Researcher: The target is ribosomal silencing factor RsfS from Clostridia, possibly just one domain of it.

Target sequence: MIQTILADKKAKNIEIIDLEGKTILADRFVIATGTSVTHVKALAGEVEEMMKNNHQIMPDHIEGYHSGRWILLDYGDVVVHVFHAEERDFYSLEKLWRASRS

Starting minibinder: MSEKVEKKIEQIRENFDMASKFMKKAIDKGADKEVIRTILYLLRKLLRALEDLARDNGDEDVEELLEELREIFREFEKAYKKLQ

Modelled complex:
């Protein structure tokens, strides 16, 4: 669901990390990249709007919305990360979380 | 303490260590304050989970780990405040 919203809004490098209860942070990370600060904000805003309007689900917490460099939407079981391209490359979240969890 | 609980504690420790590395890299690079806050949020979630496990399982080693991670978290909070 969330990955479709991001794809429809032209997010890049969409990754879904299945954590399978391997961490308490979430069951799943959804990670996507925007090409500009404006695009990052639009991606996160669309996810929030569609989850609210179509599923009546609000995030438990939001970080990073104003800067648009790394926006976190915490839905509990799913945590959505929308990165600006520079931050996506620098932190490489998907590589570390995927490799270290069993 | 059960093997499942011990595995969760080790996973929390490993995740905390990784997020701490991200925090150090972010600070060294002069990252945006909101990026720093996002990493603090993740660290805080991990710390709260360990607090819950420690409360439910009452192990001296877990309590020592909890206090160790609390001190690290407090140092990162201080660093974040100085970025004002």
């Amino acid at each position: 669901m969330i990955q479709t919203i991001l794809a429809d809004k032209k997010a890049k490098n969409i990754e879904i990390i299945d954590l399978e209860g391997k961490t308490i942070l979430a069951d799943r990370f959804v990670i996507a990249t925007g090409t500009s600060v404006t695009h990052v904000k639009a991606l996160a805003g669309e996810v929030e709007e569609m989850m609210k309007n179509n599923h009546q689900i609000m995030p438990d917490h939001i970080e990073g919305y104003h800067s648009g460099r790394w926006i976190l939407l915490d839905y509990g079981d799913v945590v959505v990360h929308v990165f600006h391209a520079e931050e996506r490359d620098f932190y490489s979240l998907e590589k570390l979380w995927r490799a270290s969890r069993s | 303490m059960s093997e499942k609980v011990e595995k969760k504690i080790e996973q929390i420790r490993e995740n905390f260590d990784m997020a701490s590395k991200f925090m150090k890299k972010a600070i060294d690079k002069g990252a945006d304050k909101e990026v720093i806050r996002t990493i603090l949020y993740l660290l805080r979630k991990l710390l709260r989970a360990l607090e819950d496990l420690a409360r439910d399982n009452g192990d001296e080693d877990v309590e020592e780990l909890l206090e160790e991670l609390r001190e690290i978290f407090r140092e990162f909070e201080k660093a974040y405040k100085k970025l004002q």

Where is the site?

Modeller: It spans the target's strand residues H61, E63, W70, L72 and D74, helical residues including F90, Y91, L93, L96 and W97, and loops at G21 to L25 and around H66. The binder's first helix mainly meets the helical part, its second covers the strands, and both reach the loop containing I24. All structures here are computed, and each effect on binding comes from a calculation rather than an experiment. Every trial is compared with the template, the best design so far.

Researcher: What does R37->Q do in the binder's second helix?

Modeller: R37 forms a salt bridge with the target's E63. With glutamine, predicted affinity is essentially unchanged, so the template stays. Q37 still rests against E63, and the binder's N15 gains a hydrogen bond to the target's W97. The charge pair appears dispensable.

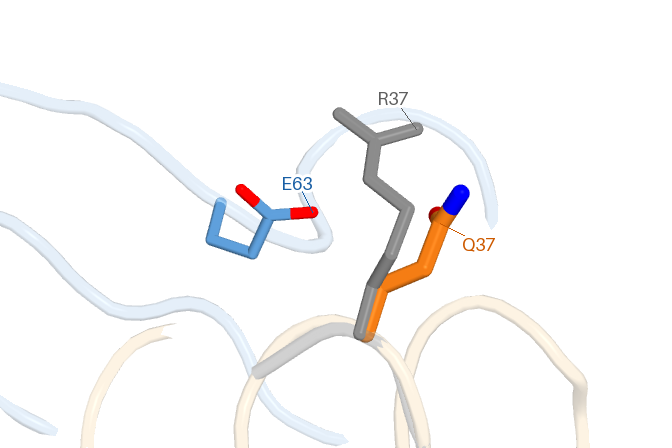
R37->Q beside the target's E63, with the old side chain gray, the new one orange and target residues blue. Throughout, dashed lines are the polar contacts of just the one model drawn; the description keeps to bonds found in a majority of the models.

Researcher: And K29->H, in the first helix?

Modeller: K29 lies against the target's F90. The variant ranks about level with the template and is not adopted. Histidine keeps the F90 contact, so its polar ring seems an adequate substitute for the lysine chain.

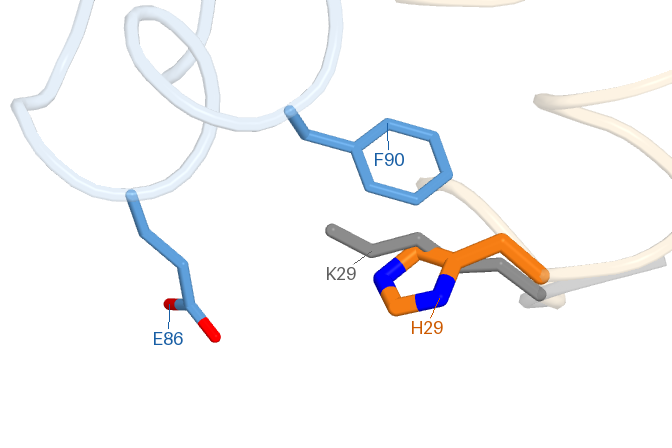
K29->H with the target's E86 and F90.

Researcher: What about R37->Y?

Modeller: This again replaces the arginine paired with the target's E63. Predicted affinity decreases, and arginine stays. Tyrosine touches E63 without a salt bridge, but glutamine loses that bridge at no cost. The rigid, bulky ring may simply fit less well beside the carboxylate.

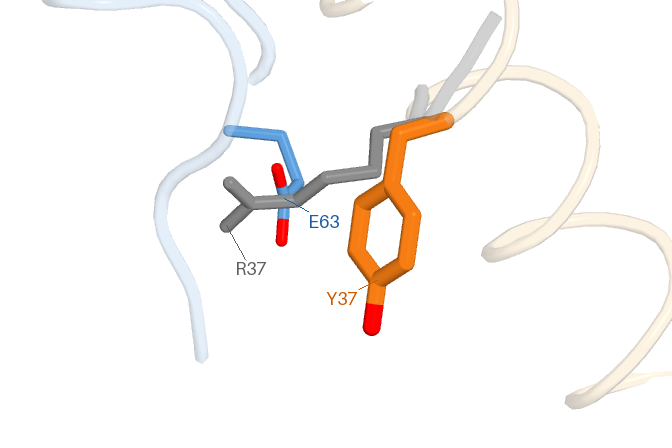
R37->Y next to the target's E63.

Researcher: How does K25->R fare?

Modeller: K25, in the first helix, leans on the target's F90. There is no appreciable change in predicted affinity, so lysine remains. Arginine preserves that contact and hydrogen-bonds to the F90 backbone. Either long, flexible, positive side chain seems to serve.

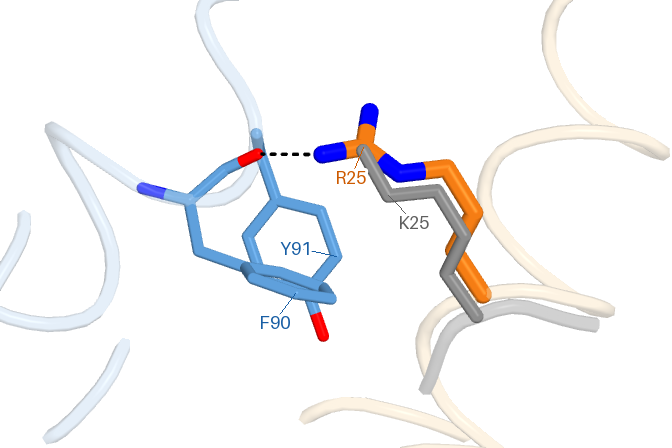
K25->R with the target's F90 and Y91.

Researcher: And K25->W at the same position?

Modeller: Tryptophan takes the place of the lysine lying along the target's F90. Predicted affinity is far lower, and the replacement is dropped. W25 touches both F90 and Y91, while the binder's A26 loses its contact with Y91. The large ring probably intrudes where the helix would otherwise sit close.

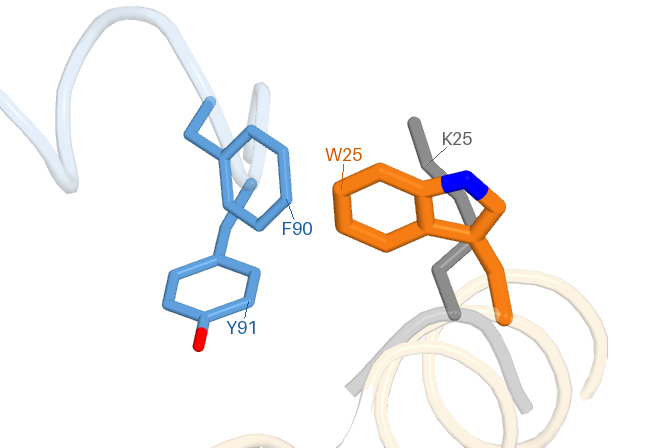
K25->W with the target's F90 and Y91.

Researcher: What happens with T38->V?

Modeller: T38, in the second helix, sits on the target's W70 and L72. Predicted affinity increases, and this design becomes the template. Valine keeps both contacts and adds E63, while the binder's L42 reaches the target's L25. Valine has nearly threonine's shape with a methyl in place of the hydroxyl, which likely suits this nonpolar patch because no polar group has to shed its water.

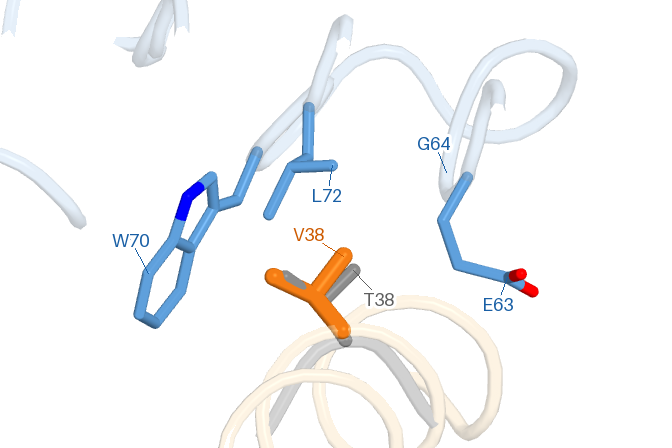
T38->V among the target's E63, G64, W70 and L72.

Researcher: With valine in place, what does N15->D do?

Modeller: In the template, N15 of the first helix hydrogen-bonds to the target's T23 and W97. The variant ranks higher, so D15 is carried forward alongside V38. Aspartate retains both bonds and also nestles against W97. Elsewhere, the binder's I12 gains contact with the target's I24, while L42 loses its new contact. A charged carboxylate may be a better acceptor for the threonine hydroxyl and the indole NH.

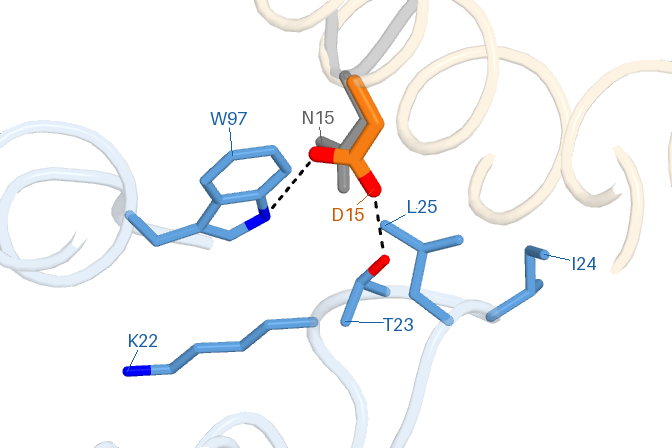
N15->D with the target's K22, T23, I24, L25 and W97.

Researcher: How about K29->L?

Modeller: The lysine being replaced rests on the target's F90. This trial ranks worse, and K29 stays. Leucine still touches F90, and nearby contacts shift, with the binder's E34 losing a backbone hydrogen bond to the target's Y65. Since histidine is tolerated, the position may prefer polar character over a purely greasy side chain.

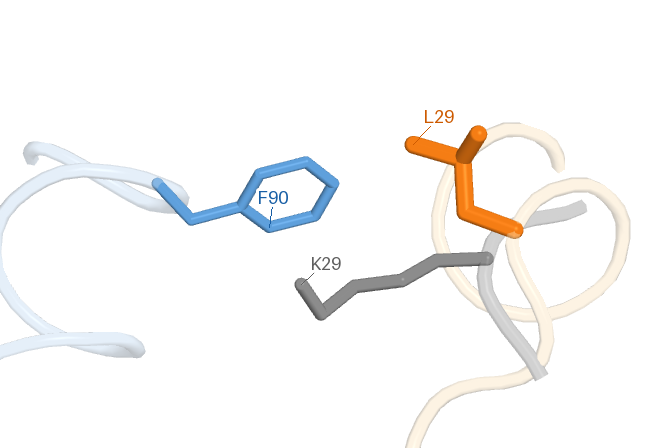
K29->L against the target's F90.

Researcher: What is the effect of E34->D?

Modeller: E34, early in the second helix, hydrogen-bonds to the target's backbone at Y65, H66 and S67, and to the H66 side chain. Predicted affinity holds steady, and the template keeps glutamate. The shorter aspartate retains only the backbone bonds to H66 and S67, while the binder's D32 gains contact with S67. Those two bonds may be enough to hold this loop.

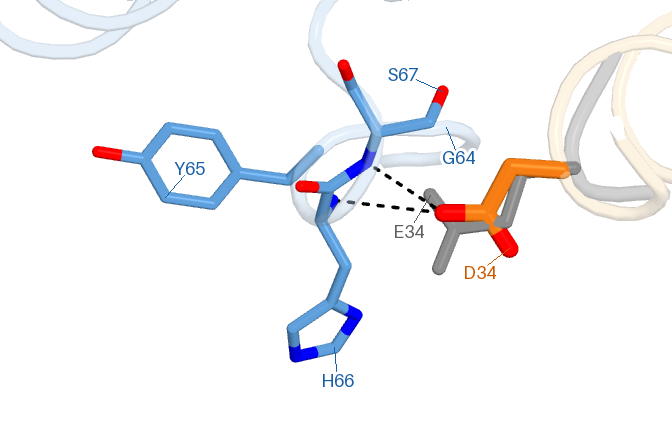
E34->D beside the target's G64, Y65, H66 and S67.

Researcher: And A31->L, in the loop between those helices?

Modeller: A31 only grazes the target's Y91. With leucine, predicted affinity is lower, so alanine is retained. L31 meets F90 and Y91, but three binder neighbours lose out: A26 leaves Y91, and K25 and E34 lose hydrogen bonds to the backbones of F90 and Y65. The added bulk probably disturbs the fit around it.

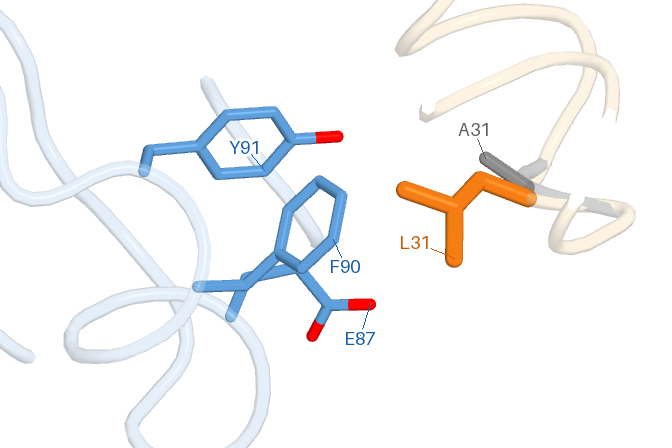
A31->L near the target's E87, F90 and Y91.

Researcher: What does D15->T give?

Modeller: D15 bonds to the target's T23 and W97 and lies against the latter's ring. Predicted affinity decreases with threonine, and D15 stays. T15 keeps the T23 bond and touches L25, but loses W97, as does the binder's F22. Both asparagine and aspartate link T23 with W97, so failing to bridge them is a plausible cause.

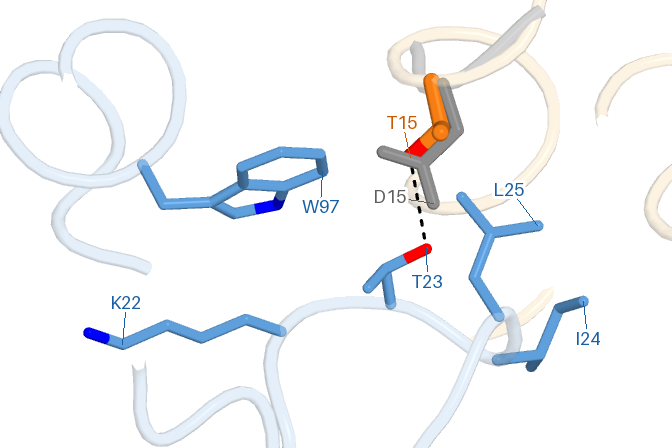
D15->T with the target's K22, T23, I24, L25 and W97.

Researcher: What about M18->F?

Modeller: M18, in the first helix, contacts the target's L96 and W97. The two designs rank about equally, so methionine remains. Phenylalanine covers the same pair and extends to S100. There seems to be room for a ring here, but no benefit from it.

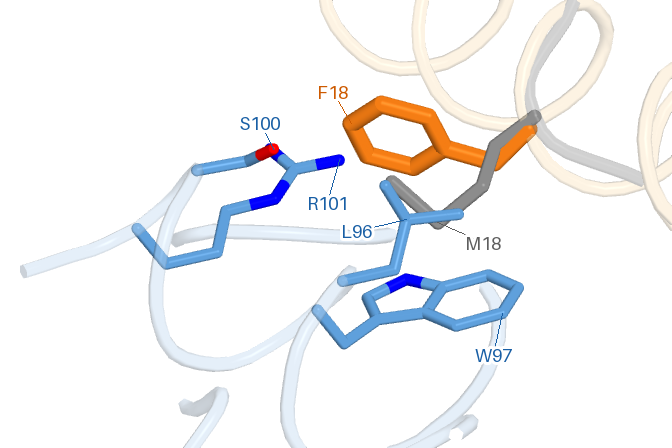
M18->F with the target's L96, W97, S100 and R101.

Researcher: How does K45->V turn out?

Modeller: K45, in the second helix, forms a salt bridge with the target's D74, touches L25 and hydrogen-bonds to its backbone. Predicted affinity is about the same with valine, and the template is unchanged. V45 keeps only the nonpolar contact with L25. The lysine's polar bonds may do little more than repay the cost of taking its charge out of water.

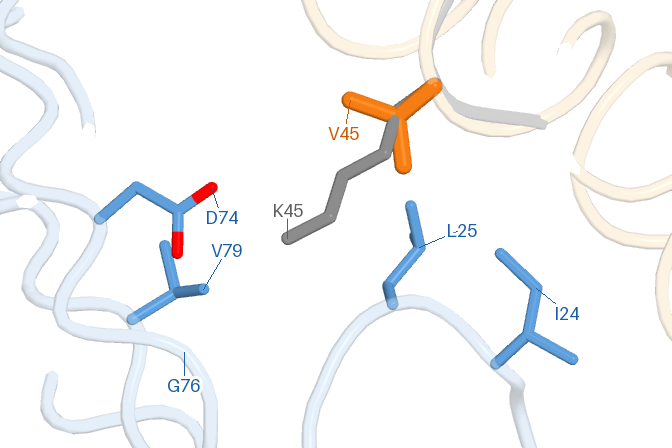
K45->V with the target's I24, L25, D74, G76 and V79.

Researcher: And F22->L?

Modeller: F22, in the first helix, sits among the target's Y91, L93, L96 and W97. Predicted affinity is higher with leucine, which joins V38 and D15 in a new template. L22 touches the same four residues, and the binder's D15 no longer leans on W97, so the contacts do not explain the gain. Perhaps the smaller side chain settles more comfortably into this hydrophobic pocket.

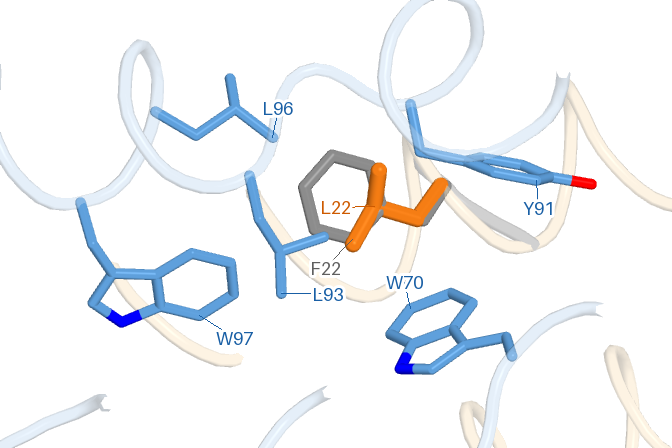
F22->L among the target's W70, Y91, L93, L96 and W97.

Researcher: What happens with L46->M?

Modeller: L46, in the second helix, rests on the target's I24 and L25. The variant ranks lower and is set aside. Methionine keeps L25 but loses I24, although the binder's L42 picks up L25. A flexible, unbranched chain may cover these two aliphatic residues less well.

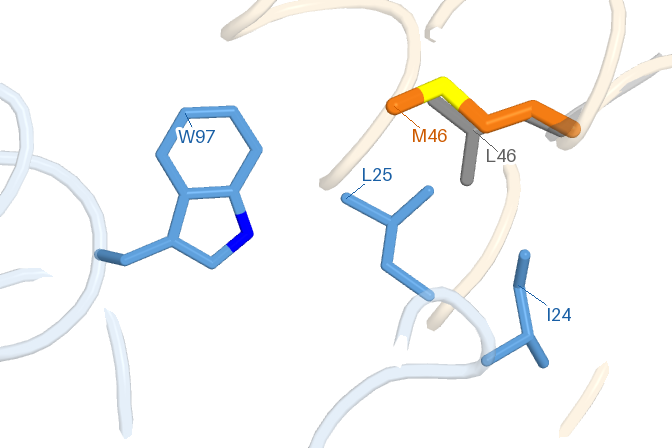
L46->M near the target's I24, L25 and W97.

Researcher: And L46->I?

Modeller: Here isoleucine replaces that leucine over the target's I24 and L25. Predicted affinity shows no real change, so L46 stays. Isoleucine holds both contacts, and L42 again picks up L25. Set beside methionine, this suggests that a branched side chain reaching both residues is what counts.

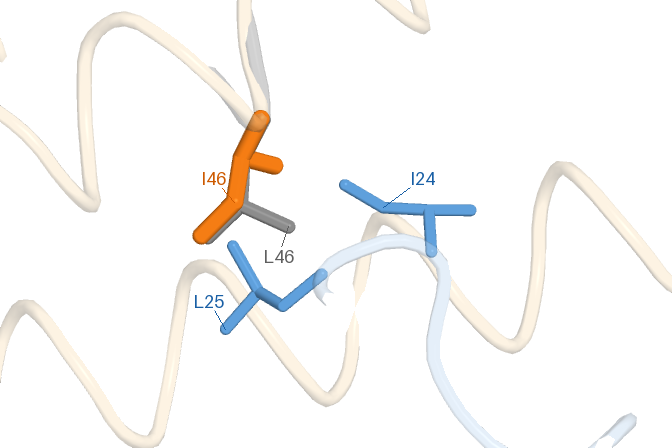
L46->I against the target's I24 and L25.

Researcher: What does K21->H do?

Modeller: K21, in the first helix, has no consistent contact with the target. This trial ranks on a par with the template and is not kept. Histidine reaches the target's L96, but a contact at the rim probably buries too little surface to matter.

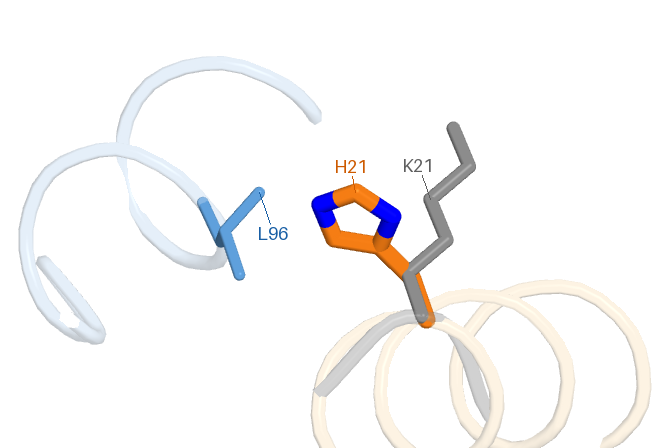
K21->H near the target's L96.

Researcher: Which design is best overall?

Modeller: The one carrying T38->V + N15->D + F22->L. Its predicted affinity is far higher than the starting design's, and its interface is modelled with confidence, though whether it really binds is unknown.

Final sequence: MSEKVEKKIEQIREDFDMASKLMKKAIDKGADKEVIRVILYLLRKLLRALEDLARDNGDEDVEELLEELREIFREFEKAYKKLQ

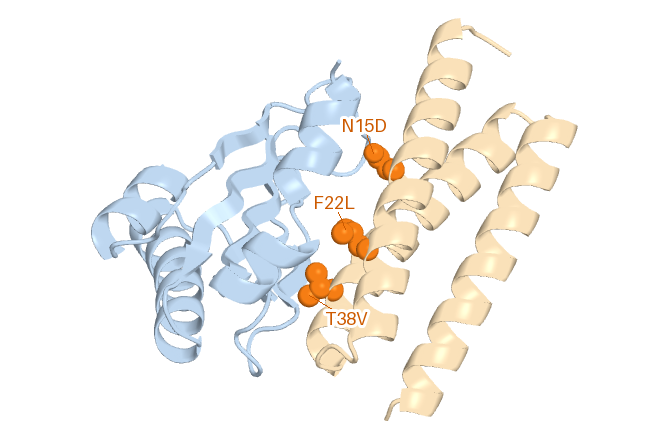
The whole final complex, with the target pale blue, the binder pale orange and the side chains that differ from the start as orange spheres.

Researcher: So what does this target want from a binder?

Modeller: The predictions favor well-fitted nonpolar side chains of moderate size. At binder position 38, valine is preferred to threonine over the target's W70 and L72. At 22, leucine is preferred to phenylalanine among Y91, L93, L96 and W97. Position 46 takes leucine or isoleucine against I24 and L25, and 18 takes methionine or phenylalanine against L96 and W97. The binder's V35, I39, Y41 and L42 also cover the strands, but these are not varied.

Among polar contacts, the predictions favor aspartate at binder position 15, bridging the target's T23 and W97. Either acidic residue works at 34 beside H66 and S67, while the salt bridges from 37 and 45 can each be given up with little predicted effect. Near the target's F90 and Y91, the preference is for lysine or arginine at 25, lysine or histidine at 29, and a small residue at 31.

The predictions argue against tryptophan at 25 most strongly, and also against leucine at 29 or 31, tyrosine at 37, threonine at 15 and methionine at 46. Extra bulk is especially worth avoiding where it gains one contact at the expense of its neighbours'.